Scientist: The target is a PIN domain-containing protein from Dyadobacter.

Target sequence: MRYFLDTNILLAYLRKHNLVNTLQKYFEDEGGVSQMFTSAVCMAELTSIGIQNNWGEQKMKALNSIEESVLIIKELKKPIIQRYAEIDAFSQDRLPKKPLKCSARNMGKNDLWIAATASVLSATLVTTDKDFDHLNKEFLNVTRFDLN

Starting binder: MLTLEQLVELAFEVQSAYFAQLMRIAAGDDGDEEIEIAEDLRKALRAFRKAIKEQQGDEENEEYLVISSSEEEQ

Predicted complex (target, then binder):
């Protein structure tokens, strides 16, 4: 099973947030080998948070461990670029063959890259962000956890 | 002798175990034994990735095998 972890999911692990117990149970229910992915976009956001919070050597070492435990997609290849454009058009209700069933929106650019990458990988996007909800079962599977 | 595909599959098995072990530690199972298991898995993962790199020449990333070799034209 393929999973794509967004920035807040990775951050929850680094901060040992209570969500970790819920995530652990979720991944255990798969019963098999789970392929874990993220992207350079998510790693950049996480590294920025580390700089802003003045993370020390121990916390940065933990970040490096997470980096080794997942596969990071670093390149924006043509399939990902095409998917970005399709998701953006769909979200604005401008994809004629695939009508949007909710209010049109302009997705954030980082969110578009995250969704496009996860979609091309055929990975389930694991997130805490409701901004991906309209894409669920349209471009990819989305599993969203609430922080509250 | 393992094929490139077999090495990649084993690397993903070790990666899955390493991720799960890091999550157990984050969830509070962070005794010396649990930390040592994580280090052993990290070493194993690095060894498989090195073997993959050696078979591909100097190409580094499992991502190219997952995306490039598994990309399907429509």
């Amino acid at each position: 099973m393929r999973y794509f972890l967004d920035t807040n999911i990775l951050l929850a692990y680094l901060r040992k947030h209570n969500l970790v117990n819920t995530l652990q149970k979720y991944f255990e229910d798969e019963g098999g080998v789970s392929q874990m992915f993220t992207s350079a976009v998510c790693m950049a956001e996480l590294t920025s948070i580390g700089i802003q919070n003045n993370w020390g050597e121990q916390k940065m070492k933990a970040l490096n461990s997470i980096e080794e435990s997942v596969l990071i997609i670093k390149e924006l290849k043509k399939p990902i670029i095409q998917r970005y454009a399709e998701i953006d058009a769909f979200s604005q209700d401008r994809l004629p063959k695939k009508p949007l069933k909710c209010s049109a929106r302009n997705m954030g650019k980082n969110d578009l890259w995250i969704a496009a990458t996860a979609s091309v990988l055929s990975a389930t996007l694991v997130t805490t962000d409701k901004d991906f909800d309209h894409l669920n079962k349209e471009f990819l599977n989305v599993t969203r956890f609430d922080l509250n | 002798m393992l094929t490139l595909e077999q090495l990649v599959e084993l690397a993903f098995e070790v990666q899955s175990a390493y991720f799960a072990q890091l999550m157990r530690i984050a969830a509070g199972d962070d005794g010396d034994e649990e930390i040592e298991i994580a280090e052993d898995l990290r070493k194993a993962l690095r060894a498989f990735r090195k073997a993959i790199k050696e078979q591909q020449g100097d190409e580094e990333n499992e991502e190219y095998l997952v995306i490039s070799s598994s990309e399907e034209e429509q």

All structures and changes in binding discussed here are computed, not measured.

What does S16H/A20M/R42Q do?

Colleague: It ranks better and becomes the best design so far. In binder helix 1, His16 keeps serine's backbone hydrogen bond to target Ser34 and adds one to Gly32. The longer Met20 reaches target Phe27 and Glu28. In helix 2, Gln42 trades a salt bridge with target Glu68 for a hydrogen bond. The pose also shifts, so no single mutation gets credit.

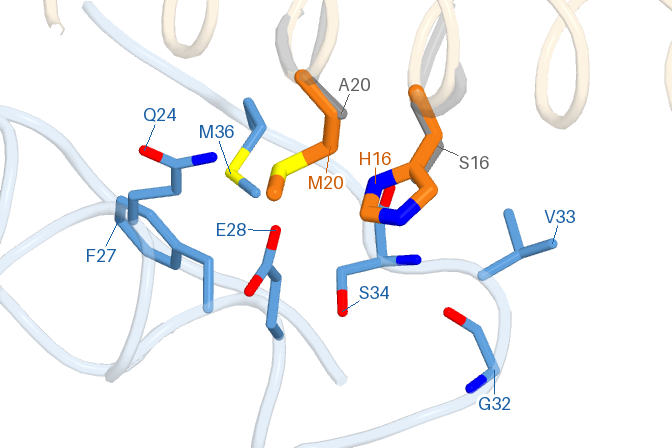
S16H/A20M near target Phe27, Glu28, Gly32 and Ser34, with old side chains gray, new ones orange and target residues blue. Only one of the repeated predictions is pictured each time, with dashes for its possible hydrogen bonds; the text follows the consensus of the predictions, so the two can differ.

Scientist: Building on that, H16N/L22W/R24Q/E72K?

Colleague: It ranks far worse and is dropped. No reliable pose emerges. Binder Leu22, in helix 1, rested against target Ser65, and tryptophan may be too bulky there, but any of the mutations could contribute.

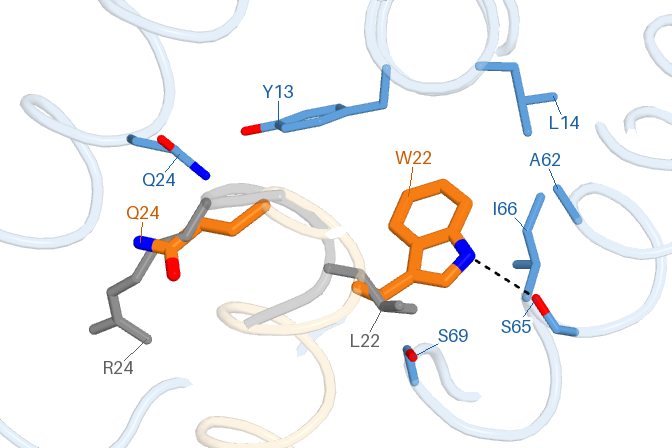
L22W/R24Q near target Tyr13, Gln24, Ser65 and Ile66.

Scientist: What about A26D/A27N/R49Q/Y64K?

Colleague: The predicted effect is neutral, and only improvements carry forward. The amide of binder Asn27 hydrogen-bonds to target Val20, Asn21 and Gln24, which alanine only grazed. In helix 2, Gln49 loses arginine's bond to the target's Glu68 backbone, perhaps cancelling the gain.

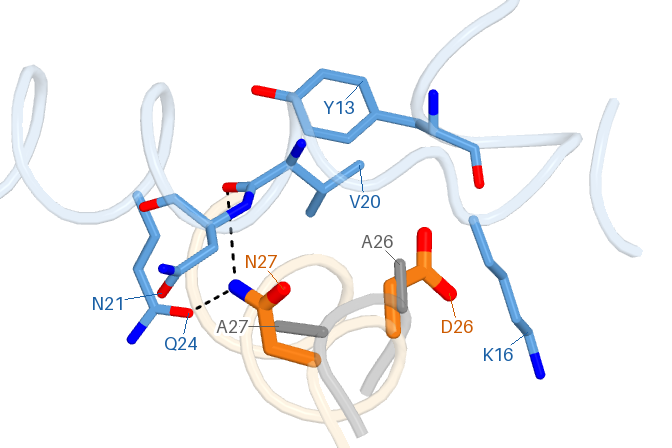
A26D/A27N near target Val20, Asn21 and Gln24.

Scientist: And S69A/E71A, in helix 3?

Colleague: It ranks about the same. Binder Ser69 only brushed target Arg2 and Glu71 had no steady partner, so trimming them presumably removes little.

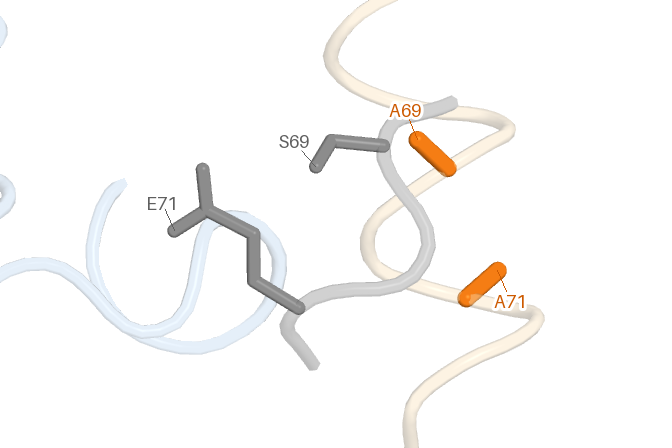
S69A/E71A, with the old binder laid onto the new pose and no target residue close enough to draw.

Scientist: How does M20F/R49V fare?

Colleague: It is level by the score. Binder Phe20 still meets target Phe27, exchanging Glu28 for Met36, so either hydrophobic side chain seems to fit. Val49 gives up arginine's backbone bond without evident cost.

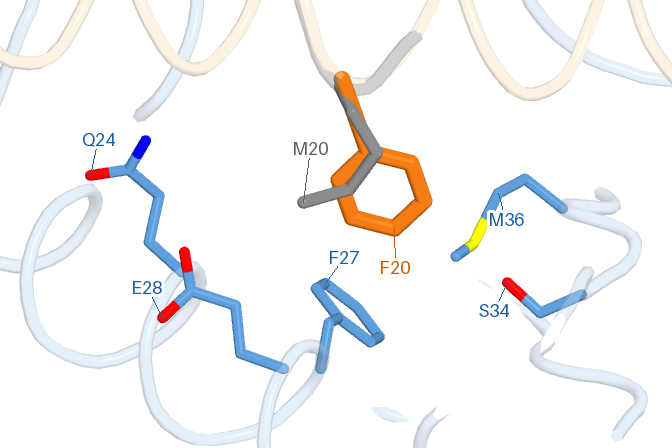
M20F near target Phe27, Glu28 and Met36.

Scientist: H16N/E72M?

Colleague: It is predicted to be harmless. Binder Asn16 still lies against target Val33 and Ser34, though without histidine's backbone bonds. Met72 leaves target Arg2, which binder Ser70 now hydrogen-bonds. H16N alone probably doesn't explain the second step.

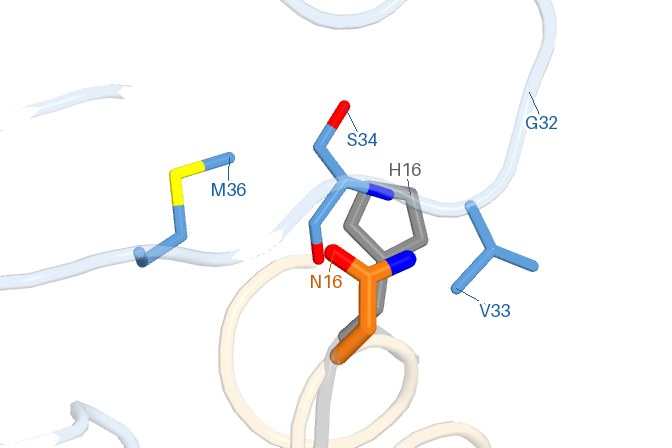
H16N beside target Gly32, Val33 and Ser34.

Scientist: What comes of Q42N/E63D/V66A/E72L?

Colleague: The ranking hardly moves. Binder Asn42 and Ala66, though shorter, retain their respective partners, target Glu68 and Leu71. In helix 3, Asp63 gains a salt bridge to target Lys74 and Leu72 moves from target Arg2 to Lys77, without net benefit.

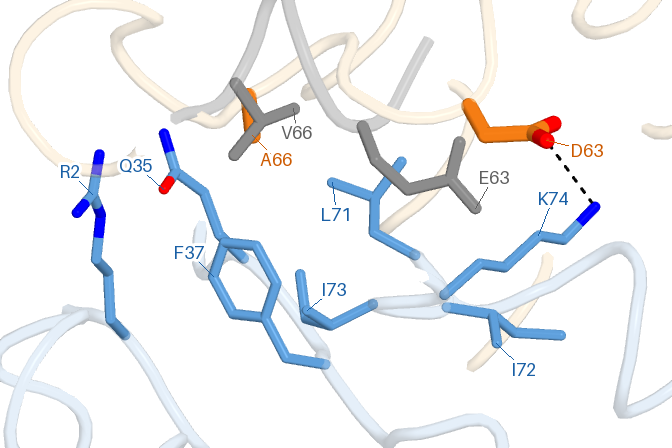
E63D/V66A near target Leu71 and Lys74.

Scientist: And F19E/D30E?

Colleague: It is computed to be strongly unfavorable, with no trustworthy pose. Binder Phe19, in helix 1, sat among target Leu5, Phe27, Met36, Ser69 and Val70. Burying a charge in that largely hydrophobic patch is the likely problem, since the binder's loop residue Asp30 only grazed target Lys16.

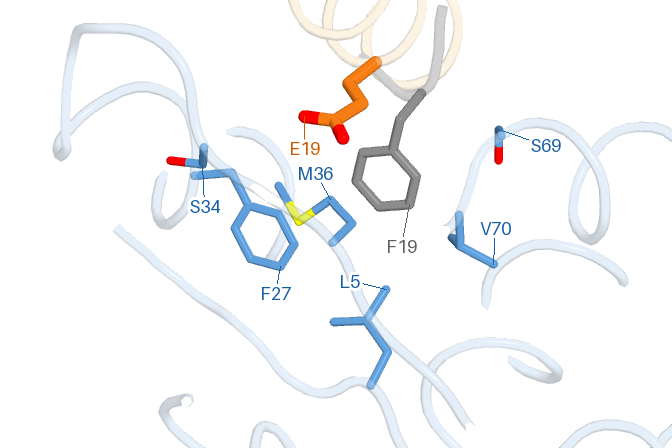
F19E laid onto the earlier design's pose, near target Leu5, Phe27, Met36 and Val70.

Scientist: What about E71A/E72M?

Colleague: The predicted effect is negligible. Binder position 71 has no steady partner either way, and Met72 again lets go of target Arg2. Both glutamates seem dispensable.

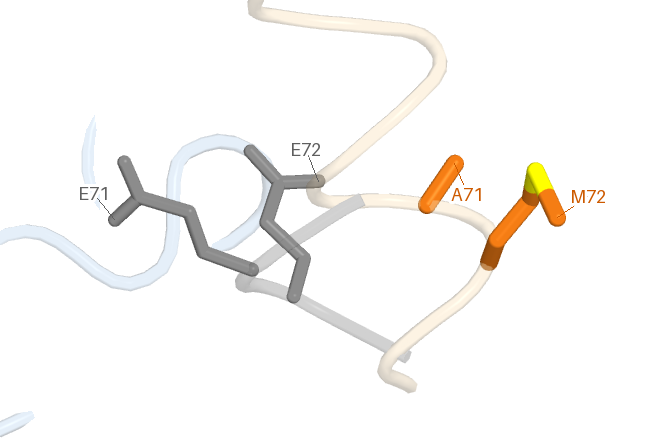
E71A/E72M, with the old binder laid onto the new pose and no target residue within drawing range.

Scientist: L22N/Y64N?

Colleague: It is far inferior by the score, and the pose becomes uncertain. Binder Tyr64 had no steady contact and tolerated lysine earlier, so suspicion falls on losing Leu22 beside target Ser65. Both variants replacing it fare badly, suggesting a medium-sized hydrophobic side chain belongs there.

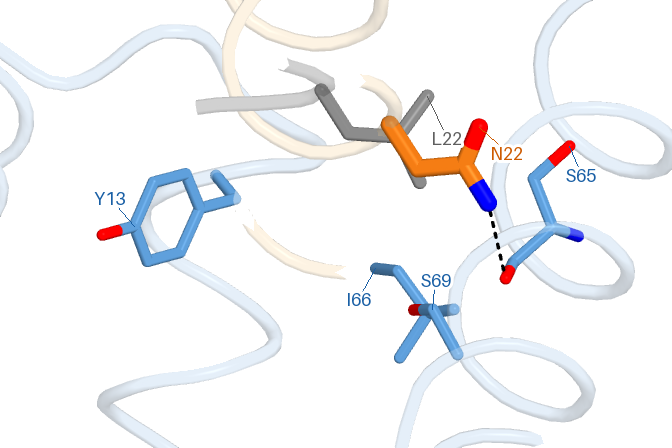
L22N near target Tyr13, Ser65 and Ile66.

Scientist: How about F19P/R24K/E63D?

Colleague: It is predicted to be very harmful. Binder Pro19 keeps only target Met36 and Ser69, and the pose shifts. Proline lacks the backbone NH that a helix needs, so it may distort helix 1. The other mutations alter only marginal contacts.

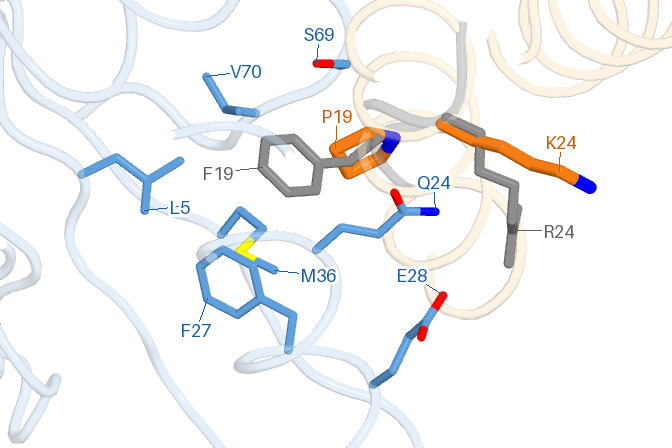
F19P/R24K near target Gln24, Phe27, Met36 and Ser69.

Scientist: And F19H/S69A/S70L/E72M?

Colleague: This is superior by the score and becomes the best design so far. Binder His19 gives up target Leu5, Phe27 and Val70, but its polar ring hydrogen-bonds to Tyr13 and Ser69 while staying against Met36. In helix 3, Ala69 meets target Phe37 and bonds through its backbone to Arg2, Leu70 gains a hydrophobic partner in target Leu121, and Met72 hardly engages. S69A and E72M were neutral in earlier combinations, pointing to His19 or Leu70, though neither is isolated.

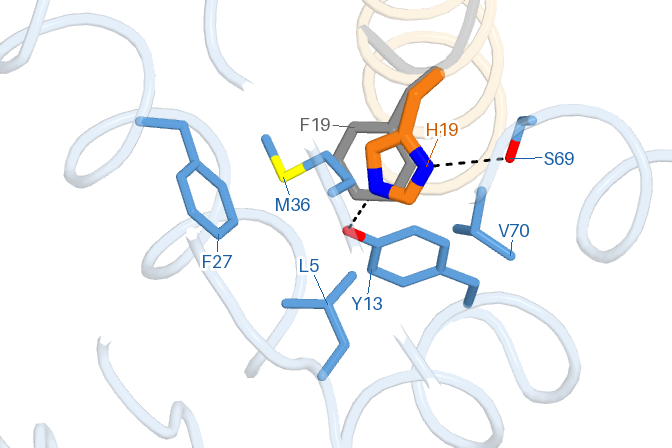
F19H among target Tyr13, Phe27, Met36 and Ser69.

Scientist: From there, D29E/N61V?

Colleague: The predicted effect is positive, making this the best design so far. In the binder's loop, Glu29 hydrogen-bonds to target Gln24, which the shorter aspartate only skimmed. Position 61, in helix 3, has no steady contact before or after, so contacts can't explain any part valine plays.

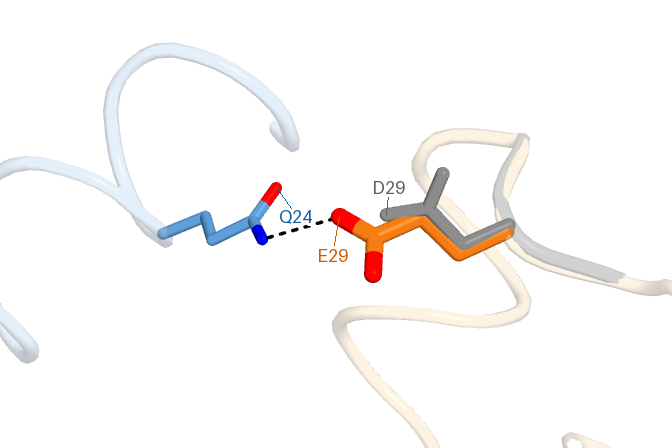
D29E beside target Gln24.

Scientist: What does V14T/Y18F do in helix 1?

Colleague: It ranks about the same. Without its hydroxyl, binder Phe18 loses the hydrogen bond to target Ser65, but the ring still covers Ser65 and Ser69 and adds Glu68. The ring seems to be what matters. Position 14 stays out of the interface.

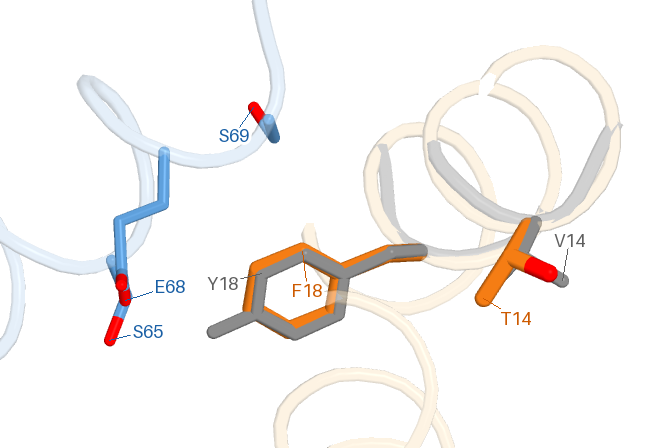
V14T/Y18F near target Ser65, Glu68 and Ser69.

Scientist: E13A/A26M?

Colleague: It is computed to be neutral. Binder Ala13 largely loses target Val33, while Met26 keeps target Tyr13 and swaps Val20 for Ile66. The larger side chain fits, but hydrogen bonds from binder Tyr18 and Glu29 disappear, perhaps offsetting any gain.

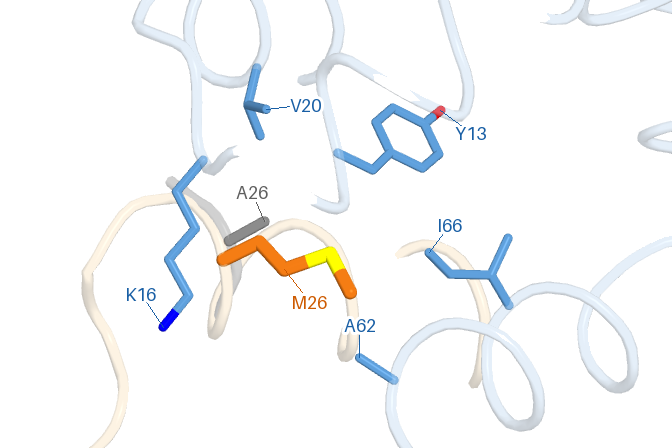
A26M near target Tyr13, Val20 and Ile66.

Scientist: And F12D/Q15K/E29Q?

Colleague: It ranks worse and is discarded. In helix 1, binder Asp12 hardly reaches target Leu71, a hydrophobic partner better suited to phenylalanine. Lys15 keeps glutamine's bond to the target's Glu68 backbone but loses the one to Val70. Gln29 still bonds to target Gln24, so the helix mutations look more suspect.

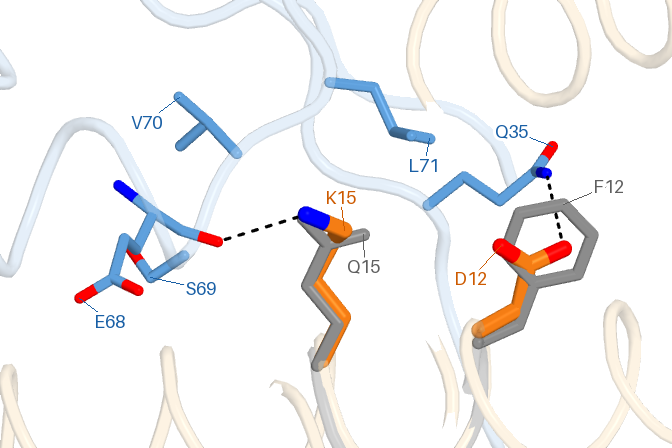
F12D/Q15K near target Glu68, Val70 and Leu71.

Scientist: What about F12L/Y18F/I67Q?

Colleague: It is predicted to be harmless. Binder Leu12 preserves the contact with target Leu71, suggesting that hydrophobicity matters more here than a ring. Phe18 again manages without its hydroxyl, and Gln67 just brushes target Lys77.

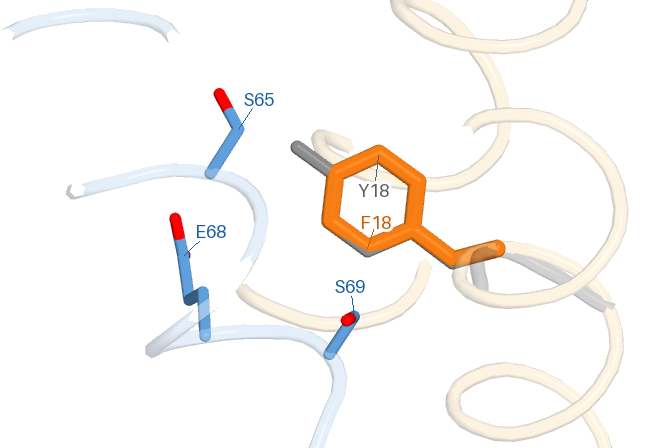
Y18F near target Ser65, Glu68 and Ser69.

Scientist: H16S/H19L/M20Y?

Colleague: The predicted effect is negative, so it isn't kept. Binder Ser16 loses histidine's backbone bonds to target Gly32 and Ser34. Leu19 touches target Met36, Ser69 and Val70 but cannot hydrogen-bond to Tyr13 or Ser69. Tyr20 stays on target Phe27 and adds a bond to Gly32, apparently too little to compensate.

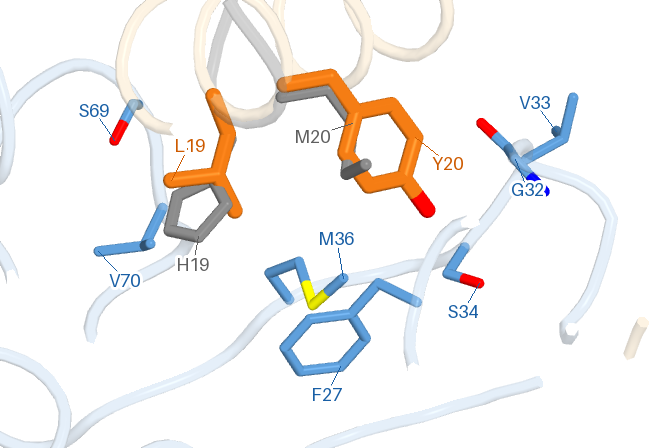
H19L/M20Y near target Phe27, Gly32, Met36 and Ser69.

Scientist: And Q15K/E63Q/M72N?

Colleague: It ties by the score. This time binder Lys15 retains its backbone bonds to both target Glu68 and Val70, making F12D the likelier cause of the earlier decline. Gln63 removes a like-charge pairing with target Glu75, but binder Glu62 loses its salt bridge to target Lys74. Asn72 has no steady partner.

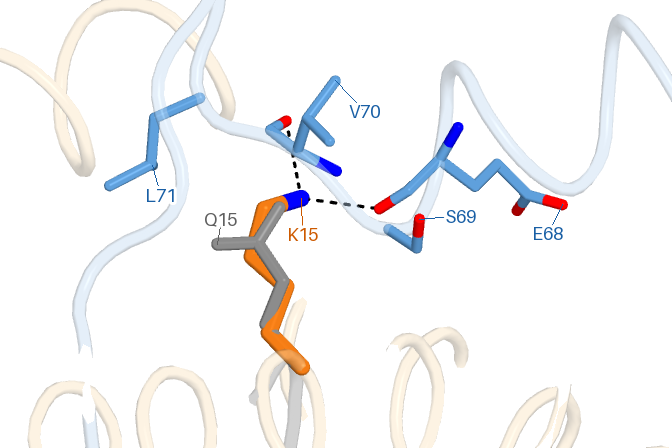
Q15K near target Glu68, Ser69, Val70 and Leu71.

Scientist: Which design is best overall?

Colleague: The one combining S16H/A20M/R42Q, F19H/S69A/S70L/E72M and D29E/N61V. It ranks far better than the start, with a confidently predicted interface.

Final binder: MLTLEQLVELAFEVQHAYHMQLMRIAAGEDGDEEIEIAEDLQKALRAFRKAIKEQQGDEEVEEYLVISALEMEQ

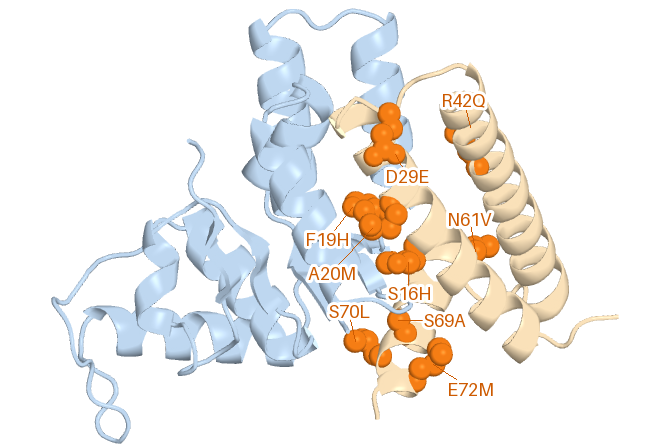
The final complex, with the target pale blue, the binder pale orange and side chains that differ from the start as orange spheres.

Scientist: What does this target want from a binder?

Colleague: The predictions favor an interface carried by helix 1, though mutations always came in groups, so individual roles are inferred. Binder position 19 suits an uncharged ring, with histidine able to bond to target Tyr13 and Ser69. Leu22 belongs against target Ser65 and Ile66. Hydrophobic side chains suit position 12 at target Leu71, and positions 20 and 23 at target Phe27. Position 18 takes either tyrosine or phenylalanine.

Hydrogen-bond donors at binder positions 15 and 16 engage the target backbone at Glu68 and Val70, and at Gly32 and Ser34. At the edges, the best design has Glu29 reaching target Gln24 and Leu70 against target Leu121, while binder positions 49, 63, 71 and 72 appear flexible in what they accept.

The predictions argue against glutamate or proline at binder position 19, tryptophan or asparagine at 22, and aspartate at 12.